The target is a helix-turn-helix domain-containing protein from Actinomycetes, possibly a single domain of it. The binder is an antibody Fv with heavy (HC) and light (LC) chains.

Target: MYHSAIKNLMPDARRQLASRLRAMRLARFLTQHDLSERSGLGRATIARIEAGVTAPRMRTVRALAQALDVAPGELVPDPESLWREGL

Starting design: VH: EVQLVESGGGLVQPGGSLRLSCAASGYTFSGYPMNWVRQAPGKGLEWMGWIVGGDGSTIYADSVKGRFTFSLDTSKSTAYLQMNSLRAEDTAVYYCARDPSYNDGSYWGQGTLVTVSS VL: DIQMTQSPSSLSASVGDRVTITCKASQNVNDELAWYQQKPGKAPKALIYSADSLQSGVPYRFSGSGSGTDFTLTISSLQPEDFATYYCQQQHDLPLTFGQGTKVEIK

Backbone model:
């Protein structure tokens, strides 16, 4: 039975966040550098999140949401899918 | 269980080319950036750039941009570093490495030595 | 580019001593800083990520602190196996950059 792919929410949640973040950024005609300036986050951090390889901290999601003028839940509808162990 | 093994280092003349390999085992190749880091003899660590397995996006440090190319072959779980127009200052041990991360460890290969000398 | 400057460049200490190494960034890097240990002839090994988070399998005598531009790695009671060179690396902005290293020698 292929259990790990179905039950592993962290990789799926990271990919979904990456896709939403990229879509919202491009819809506003922002480069990753522009989003870095707006959010105060490093360009490397934004690049890792958009690559789907990092589960950002809650404060990072809030900074991105504020920079994009959206509610954090629009980026991460299910916060427990990203931070099962942290918060 | 996760291992990274670099190979392909050796002696090359200035202006020459060399391809390094970084073979990965014990994990899914996608997910984390694969970094290339070098260390000249007796010197500190220098980040040269990364490649991301998902979309193949790359970032290069200015010191190597235009001369070095990163690539992946996911079917072989191997990353490649193509080095062209080599200079004496490229003499170093070359490492491939995964970043430290909140949810997973950090892994480095043992390195492969490249010597650029006439 | 963000320049990382470590202090001291080298130090000698006895087994059991408290050792402190500092790393200063030329610009704010938030908490996006890693610490590595490298023994002669070996690849670096990650000790700390996100400034203060201990990597799995690393002894509790290692700790990290700081944010913004000023960061510290502390070894609370130096052991013989801690003889190595230590590097910080900012992971905030591109290119990623390392400090120049701190060599720790055991008397």
């Amino acid at each position: 039975m292929y259990h790990s792919a179905i039950k592993n929410l962290m990789p799926d949640a990271r990919r979904q966040l990456a896709s939403r973040l990229r879509a919202m950024r491009l819809a506003r005609f922002l480069t990753q550098h522009d989003l870095s300036e707006r959010s105060g986050l490093g360009r490397a951090t934004i690049a890792r999140i958009e690559a789907g390889v990092t589960a950002p901290r809650m404060r990072t999601v809030r900074a991105l949401a504020q920079a994009l003028d959206v509610a954090p839940g629009e980026l991460v509808p299910d916060p427990e899918s990203l931070w099962r162990e942290g918060l | 269980e996760v291992q990274l093994v670099e190979s392909g280092g050796g002696l090359v003349q200035p202006g020459g080319s060399l391809r390094l390999s970084c073979a990965a085992s014990g994990y899914t190749f996608s997910g984390y950036p694969m970094n290339w880091v070098r260390q000249a003899p007796g010197k500190g660590l220098e980040w040269m750039g990364w490649i991301v397995g998902g979309d193949g996006s790359t970032i290069y440090a200015d010191s190597v941009k235009g001369r070095f190319t990163f690539s992946l072959d996911t079917s072989k779980s191997t990353a490649y570093l193509q080095m062209n127009s080599l200079r004496a200052e490229d003499t170093a041990v070359y490492y491939c490495a995964r970043d430290p991360s909140y949810n997973d460890g950090s892994y480095w290969g043992q390195g492969t030595l490249v010597t650029v000398s006439s | 580019d963000i320049q990382m400057t470590q202090s001291p460049s080298s130090l000698s200490a006895s087994v059991g001593d408290r050792v402190t190494i500092t790393c200063k960034a030329s610009q704010n890097v938030n908490d996006e800083l890693a610490w590595y240990q490298q023994k002669p002839g070996k690849a670096p090994k990650a000790l700390i990520y996100s400034a203060d988070s201990l990597q799995s399998g690393v002894p509790y005598r290692f700790s990290g602190s700081g944010s913004g531009t000023d960061f510290t790695l502390t070894i609370s009671s130096l052991q013989p196996e801690d003889f190595a060179t230590y590097y910080c690396q900012q992971q905030h902005d591109l290119p990623l950059t390392f400090g120049q290293g701190t060599k720790v020698e055991i008397k």

Numbering is sequential along each chain, and residues without an HC or LC label are the target's. All structures and binding outcomes here are computed, not measured at the bench.

The starting design sits over the helix bearing Arg43, Ala44, Thr45 and Arg48. In CDR-L3, LC His92 pairs its backbone with Arg43 and Ala44, LC Leu94 rests on Ala44, and the LC Gln91 backbone hydrogen-bonds to Arg48. LC Asn30 and LC Glu32 hydrogen-bond to Gly40 and Thr45 respectively, while LC Asp31 forms salt bridges with Arg57 and Arg59. HC Trp50 covers Ala44 and Arg48, HC Asp99 pairs with Arg48, and HC Pro33 meets Val53. This is the first baseline.

## LC L94F

LC Leu94 rests against Ala44. Against the baseline, L94F likely wins on binding by a wide margin. The phenylalanine contacts both Arg43 and Ala44, though HC Pro33 eases off Val53. A broad ring probably covers the small alanine and the arginine's aliphatic stem better than leucine can. This becomes the baseline.

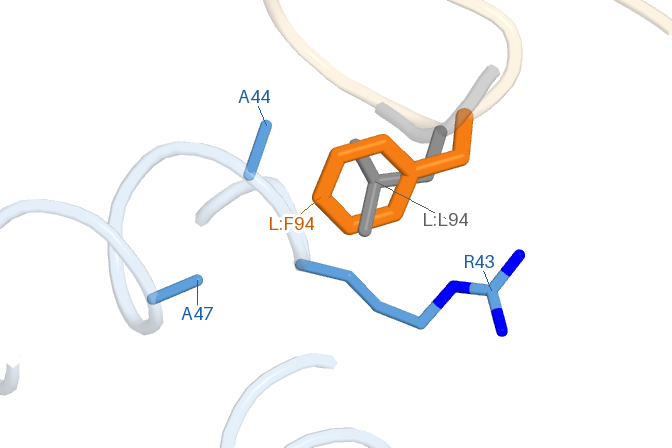
LC L94F beside Arg43, Ala44 and Ala47, with the old side chain gray, the new one orange and target residues blue. The close-ups each come from a single predicted structure, whose polar contacts are dashed; some don't hold up in repeat predictions, and the text doesn't count them.

## HC Y102I

HC Tyr102, in CDR-H3, lies on Ala55. The Y102I variant probably binds about as strongly as the baseline. Isoleucine keeps that contact, while a backbone hydrogen bond from LC Ser50 to Arg57 disappears. The aromatic ring appears dispensable, and the baseline stands.

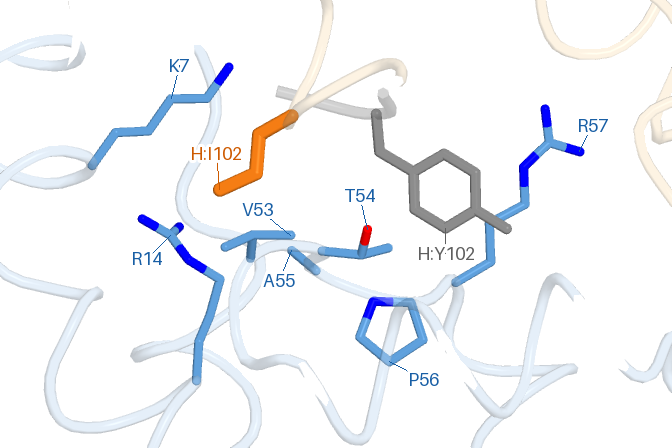
HC Y102I near Val53, Thr54, Ala55 and Arg57.

## LC N30D, S53K, H92Y and F94I

LC Asn30 grazes Gly40 and Leu41, and LC Ser53 grazes Arg57. LC His92 lies on Gly42 and pairs with the Arg43 and Ala44 backbone, while LC Phe94 covers those two residues. With these mutations, predicted binding drops.

The pose shifts. LC Asp30 takes over the Arg59 salt bridge from LC Asp31, and LC Lys53 finds no stable partner. LC Tyr92 gains hydrogen bonds to Gly40 and Gly42 but loses the one to Arg43. LC Ile94 keeps the ring's partners, perhaps covering them less well. No single cause is isolated, and the set is dropped.

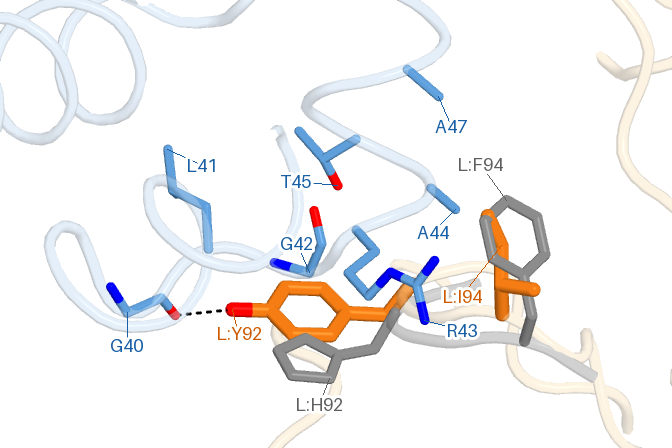
LC H92Y and F94I along the stretch from Gly40 to Ala47.

## LC L96K

LC Leu96 sits at the edge of Ala44 and Arg48. The L96K variant should bind much less tightly than the baseline. Lysine brings a positive charge close to Arg48, the pose moves, and LC Asp93 no longer lies against Arg43. Charge repulsion is the likely cause, and leucine stays.

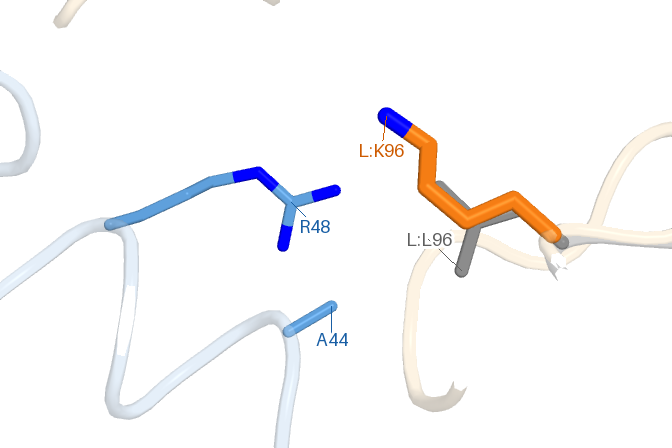
LC L96K next to Ala44 and Arg48.

## LC D93V

LC Asp93 lies against Arg43 and forms a salt bridge with it. When D93V is introduced, the modelled complex is far weaker. Valine only brushes Arg43 and Ala44, and renewed contact between HC Pro33 and Val53 does not compensate. The lost charge pair probably explains the fall. Aspartate is retained.

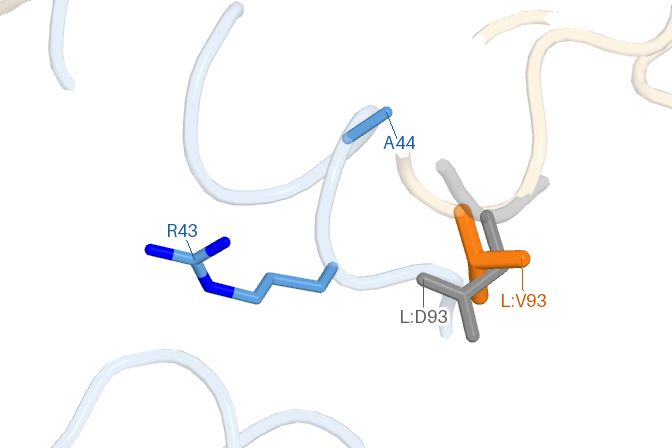
LC D93V beside Arg43 and Ala44.

## LC D93P

Proline now replaces the same Arg43 partner, LC Asp93. The change seems to hurt predicted binding badly. Proline makes no lasting target contact. It also constrains the backbone, but the similar result with valine points to the missing salt bridge as the shared cause. The baseline is unchanged.

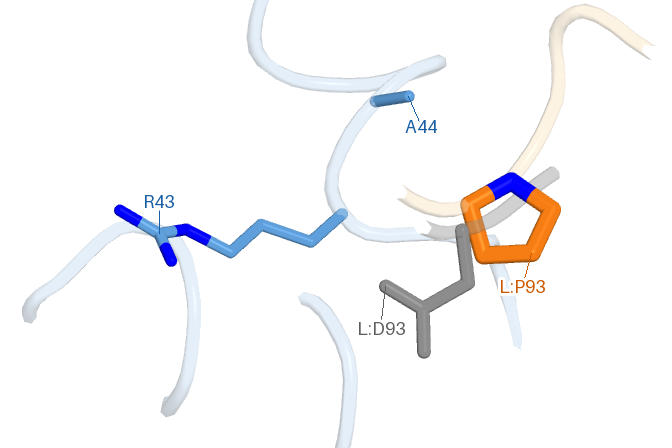
LC D93P with Arg43 and Ala44.

## HC P33L

HC Pro33, in CDR-H1, only just reaches Val53. Against the baseline, P33L likely wins on binding. Leucine settles onto Val53 as HC Tyr32 leaves it, while HC Trp50 gains contact with Ala44 and HC Val52 with Ala51. The longer nonpolar side chain plausibly seats the heavy chain better on this hydrophobic patch. P33L joins L94F in the baseline.

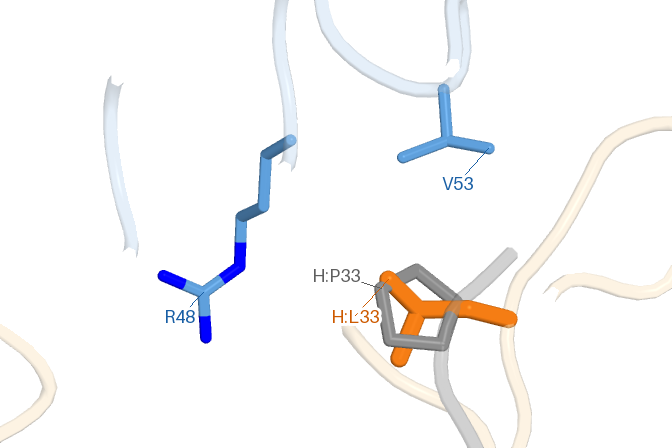
HC P33L near Arg48 and Val53.

## HC Y32L and D99T, LC N30M and L96A

HC Tyr32 skims Val53, and HC Asp99 forms a salt bridge with Arg48. LC Asn30 hydrogen-bonds to the Gly40 backbone, and LC Leu96 skims Ala44 and Arg48. This variant probably binds far less strongly.

The pose shifts, with HC Thr99 and LC Ala96 out of steady contact. HC Leu32 remains marginal, and LC Met30 leans on Leu41. A new salt bridge between HC Asp104 and Arg14 does not rescue it. Stripping partners from Arg48 without replacing them may be the main cost. Nothing is kept.

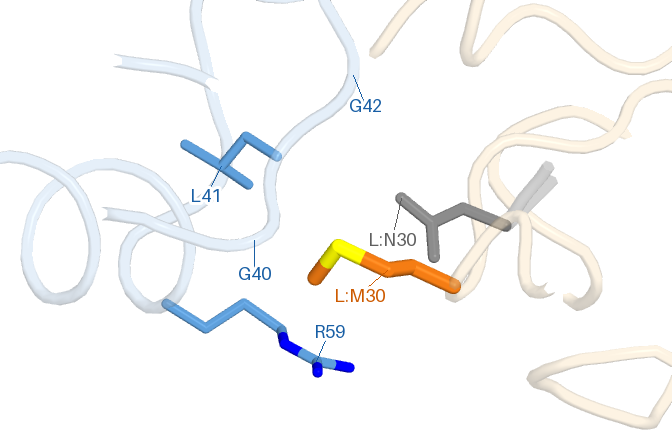
LC N30M among Gly40, Leu41, Gly42 and Arg59.

## HC D99E, LC D31Y, E32D and F94L

HC Asp99 pairs with Arg48, and LC Asp31 with Arg57 and Arg59. LC Glu32 hydrogen-bonds to Thr45, and LC Phe94 now spans Arg43, Ala44 and Ala47. Given these mutations, computed binding falls.

HC Glu99 preserves its salt bridge, but LC Tyr31 has no stable contact, the shorter LC Asp32 hardly reaches Thr45, and LC Leu94 misses Ala47. Undoing L94F probably contributes, alongside the lost polar contacts. The baseline holds.

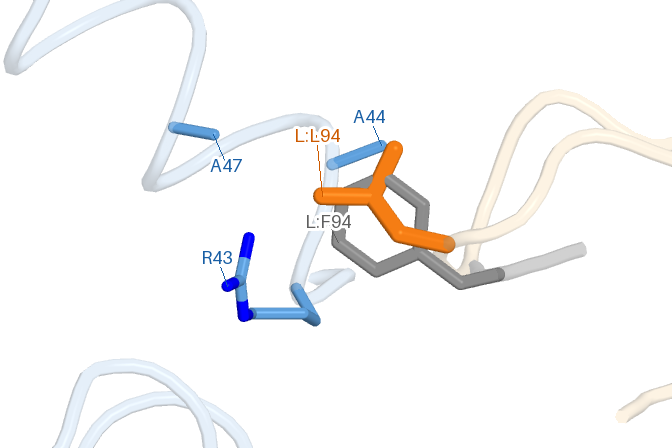
LC F94L against Arg43, Ala44 and Ala47.

## HC W50I and Y102I, LC E32Y and Q91Y

HC Trp50 covers Ala44, Ala47 and Arg48, and HC Tyr102 now just brushes Arg14. LC Glu32 hydrogen-bonds to Thr45, and the LC Gln91 backbone to Arg48. The variant should bind much less tightly than the baseline.

HC Ile50 scarcely reaches Arg48, and Arg43 loses its backbone bond to LC His92 and its salt bridge to LC Asp93. In exchange, HC Ile102 meets Arg57, LC Tyr32 touches Thr45 and bonds to Thr60, and LC Tyr91 lies along Arg48. These additions apparently cannot offset the damage along the helix, so the set is discarded.

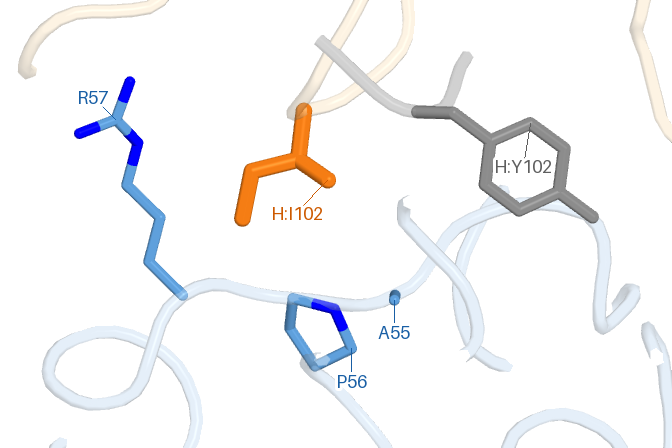
HC Y102I near Ala55, Pro56 and Arg57, with the old binder overlaid on the new pose.

## HC I59Y, LC D31F, D93Y and F94V

HC Ile59 has no steady target contact. LC Asp31 pairs with Arg57 and Arg59, LC Asp93 pairs with Arg43, and LC Phe94 covers Arg43, Ala44 and Ala47. With these mutations, the predicted complex is much weaker.

HC Tyr59 stays idle. LC Phe31 lies on Leu41 and Arg59, and LC Tyr93 on Gly42 and Arg43, while LC Val94 only grazes Ala44. Trading salt bridges for aromatic contact and shrinking LC position 94 probably both cost. None is carried forward.

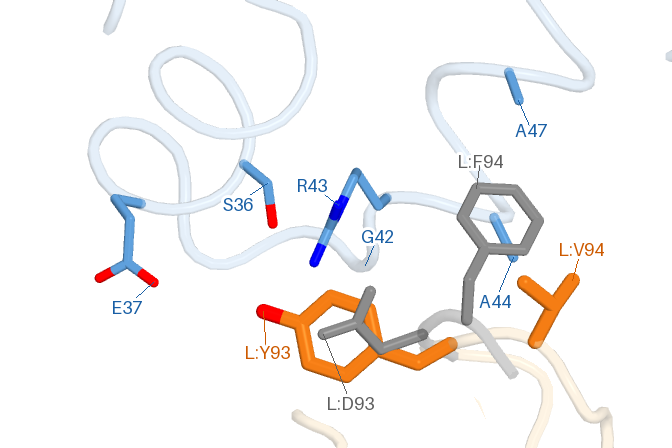
LC D93Y and F94V around Gly42, Arg43, Ala44 and Ala47.

## HC S30T, L33Y and V52T, LC S53K

HC Leu33 rests on Val53 and HC Val52 on Ala51, while neither serine holds a target contact. The combination seems to hurt predicted binding. HC Tyr33 meets Ala51 instead of Val53, neither threonine engages, and LC Lys53 approaches the like-charged Arg57. Poorer hydrophobic fit and repulsion are both plausible causes. The baseline stays.

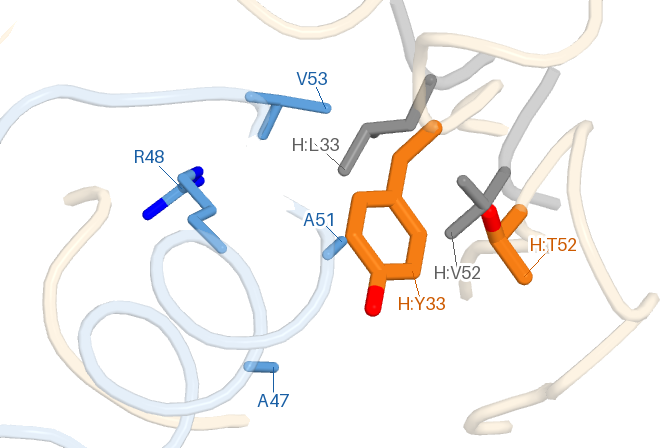
HC L33Y and V52T near Arg48, Ala51 and Val53.

## LC N30D

LC Asn30 hydrogen-bonds to the Gly40 backbone. Against the baseline, N30D likely ties on binding. Aspartate gives up that bond and only skims Leu41 and Arg59, forming no salt bridge this time. The Gly40 bond therefore looks replaceable. Asparagine remains.

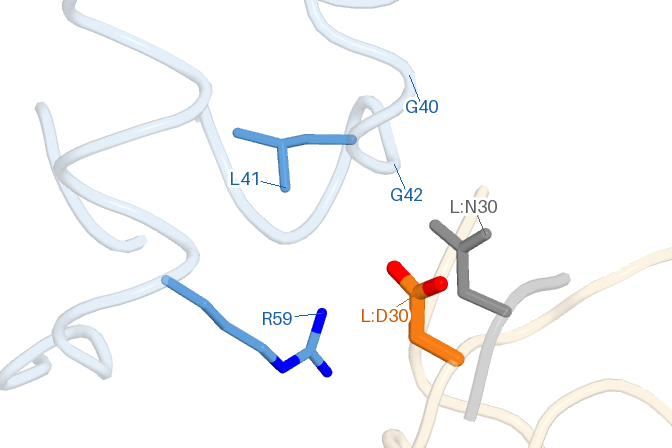
LC N30D beside Gly40, Leu41 and Arg59.

## HC W50R

HC Trp50, in CDR-H2, spreads across Ala44, Ala47 and Arg48. The W50R variant probably binds far less strongly. Arginine retains only a glancing touch on Ala47. Together with the earlier set containing W50I, this suggests that the helix face needs the broad indole ring. Tryptophan stays.

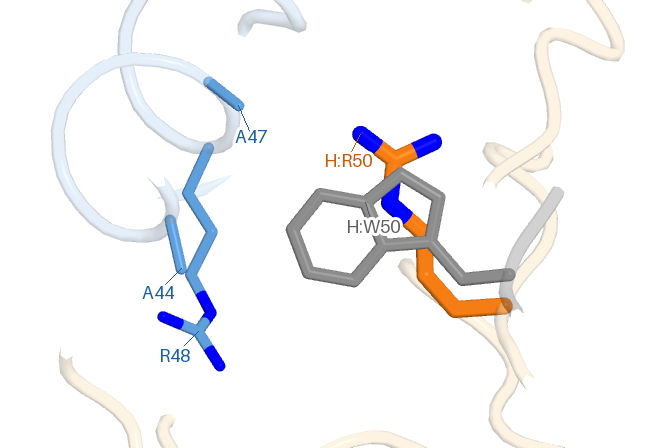
HC W50R facing Ala44, Ala47 and Arg48.

## HC G31W, V52L and Y102Q, LC D93M

HC Gly31 lightly touches Arg14 and Val53, HC Val52 rests on Ala51, and HC Tyr102 brushes Arg14. LC Asp93 pairs with Arg43. Given these mutations, predicted binding stays about level.

LC Met93 loses the salt bridge, and HC Leu52 keeps Ala51. HC Trp31 lies along Asn8 to Pro11, while HC Gln102 hydrogen-bonds to Thr54 and the Val53 and Ala55 backbone. HC Ser101 also gains a bond to Arg48. The heavy-chain gains may offset a loss at Arg43 that was costly on its own. The baseline is kept.

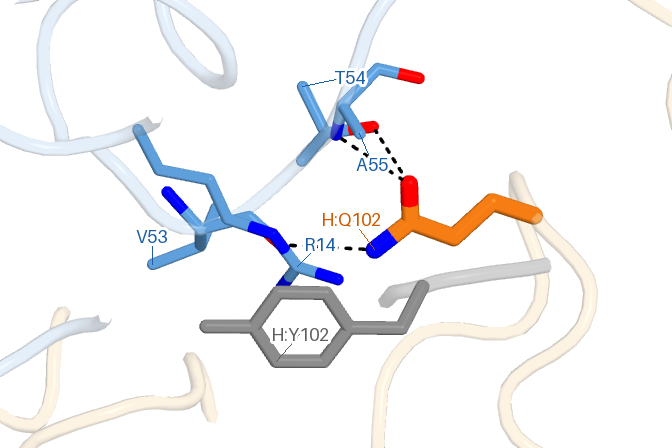
HC Y102Q near Val53, Thr54 and Ala55, with the old binder superposed on the new pose.

## HC D99N, S101N and Y102I, LC H92S

HC Asp99 pairs with Arg48. HC Ser101 and HC Tyr102 graze Arg14, the serine also skimming Val53. LC His92 lies on Leu41 and Gly42 and bonds backbone to backbone with Arg43 and Ala44. This variant should bind more tightly than the baseline.

HC Asn99 and HC Asn101 hydrogen-bond to the backbone of Val53 and Ala55 respectively, and HC Ile102 rests on Ala55. LC Ser92 keeps the backbone pairing, and LC Glu32 takes over the Arg48 salt bridge. CDR-H3 appears to grip the target loop without leaving Arg48 unpaired, though no single mutation can be credited. All enter the baseline.

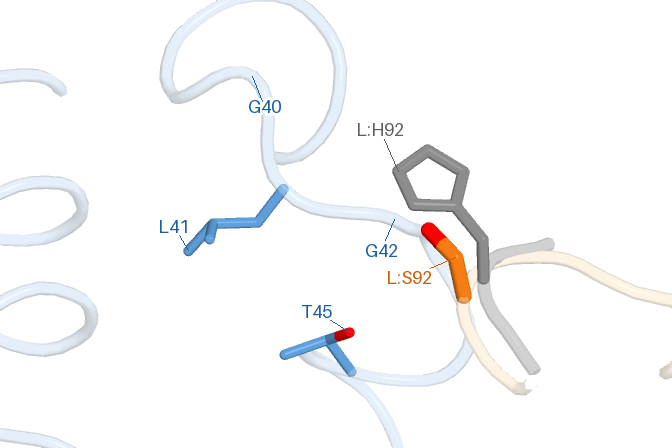
LC H92S beside Gly40, Leu41, Gly42 and Thr45.

## HC T28R

HC Thr28 hydrogen-bonds to the Asn8 backbone. When T28R is introduced, the modelled complex is about as tight. Arginine loses the bond and comes near the positive Arg14, so the contacts do not explain the tie. Threonine is retained.

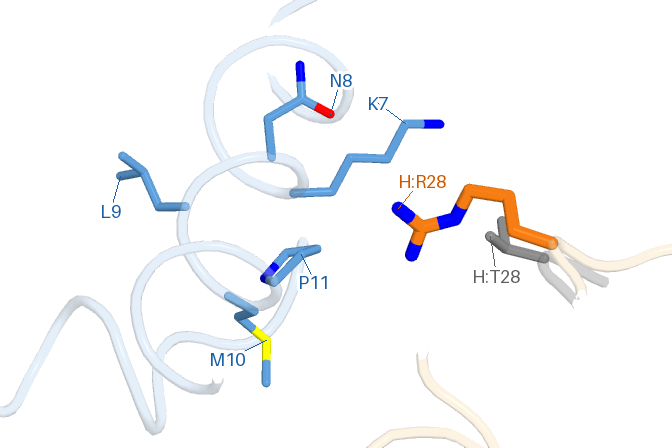
HC T28R near the segment from Lys7 to Pro11.

## LC S92G

LC Ser92 pairs its backbone with Arg43 and Ala44. The S92G change seems to do little to predicted binding. Glycine preserves the pairing, suggesting that the main chain does the work here. Serine stays.

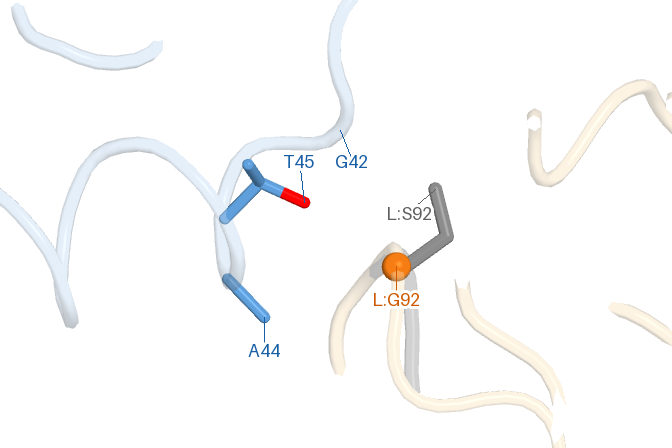
LC S92G with Gly42, Ala44 and Thr45.

## The resulting design

The best design carries HC P33L, D99N, S101N and Y102I with LC H92S and L94F. It is predicted to bind far better than the start, with a confidently modelled interface.

Final design: VH: EVQLVESGGGLVQPGGSLRLSCAASGYTFSGYLMNWVRQAPGKGLEWMGWIVGGDGSTIYADSVKGRFTFSLDTSKSTAYLQMNSLRAEDTAVYYCARNPNINDGSYWGQGTLVTVSS VL: DIQMTQSPSSLSASVGDRVTITCKASQNVNDELAWYQQKPGKAPKALIYSADSLQSGVPYRFSGSGSGTDFTLTISSLQPEDFATYYCQQQSDFPLTFGQGTKVEIK

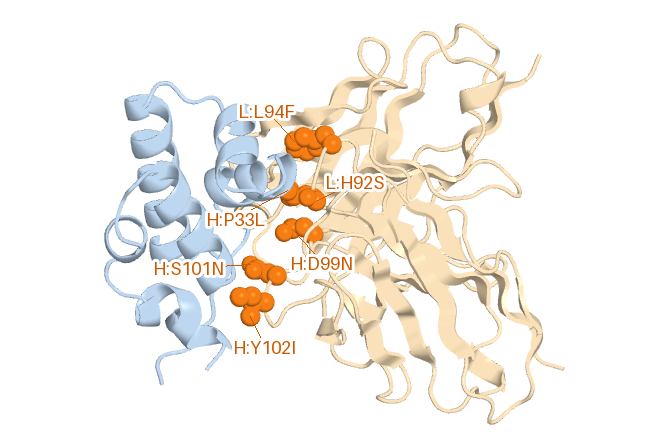
The whole final complex, with the target pale blue, the binder pale orange and side chains that differ from the start as orange spheres.

## What the target wants

The predictions favor broad aromatic cover of the helix face from Arg43 to Arg48, supplied by LC Phe94 and HC Trp50, with leucine at HC position 33 reaching Val53. They also favor acidic partners for the arginines. LC Asp93 at Arg43 has the clearest support, while LC Glu32 serves Arg48, and LC Asp31 and LC Asp52 serve Arg57.

LC position 92 needs its backbone pairing with Arg43 and Ala44, and a small side chain suffices. In CDR-H3, asparagines at HC positions 99 and 101 with isoleucine at 102 suit the Val53 to Ala55 loop, although the evidence covers them only as a group with LC H92S. HC position 28 and LC position 30 tolerate the changes tried singly.

The predictions disfavor positive charge beside Arg48, smaller side chains in place of either key aromatic, and removal of the Arg43 salt bridge without new contacts to compensate.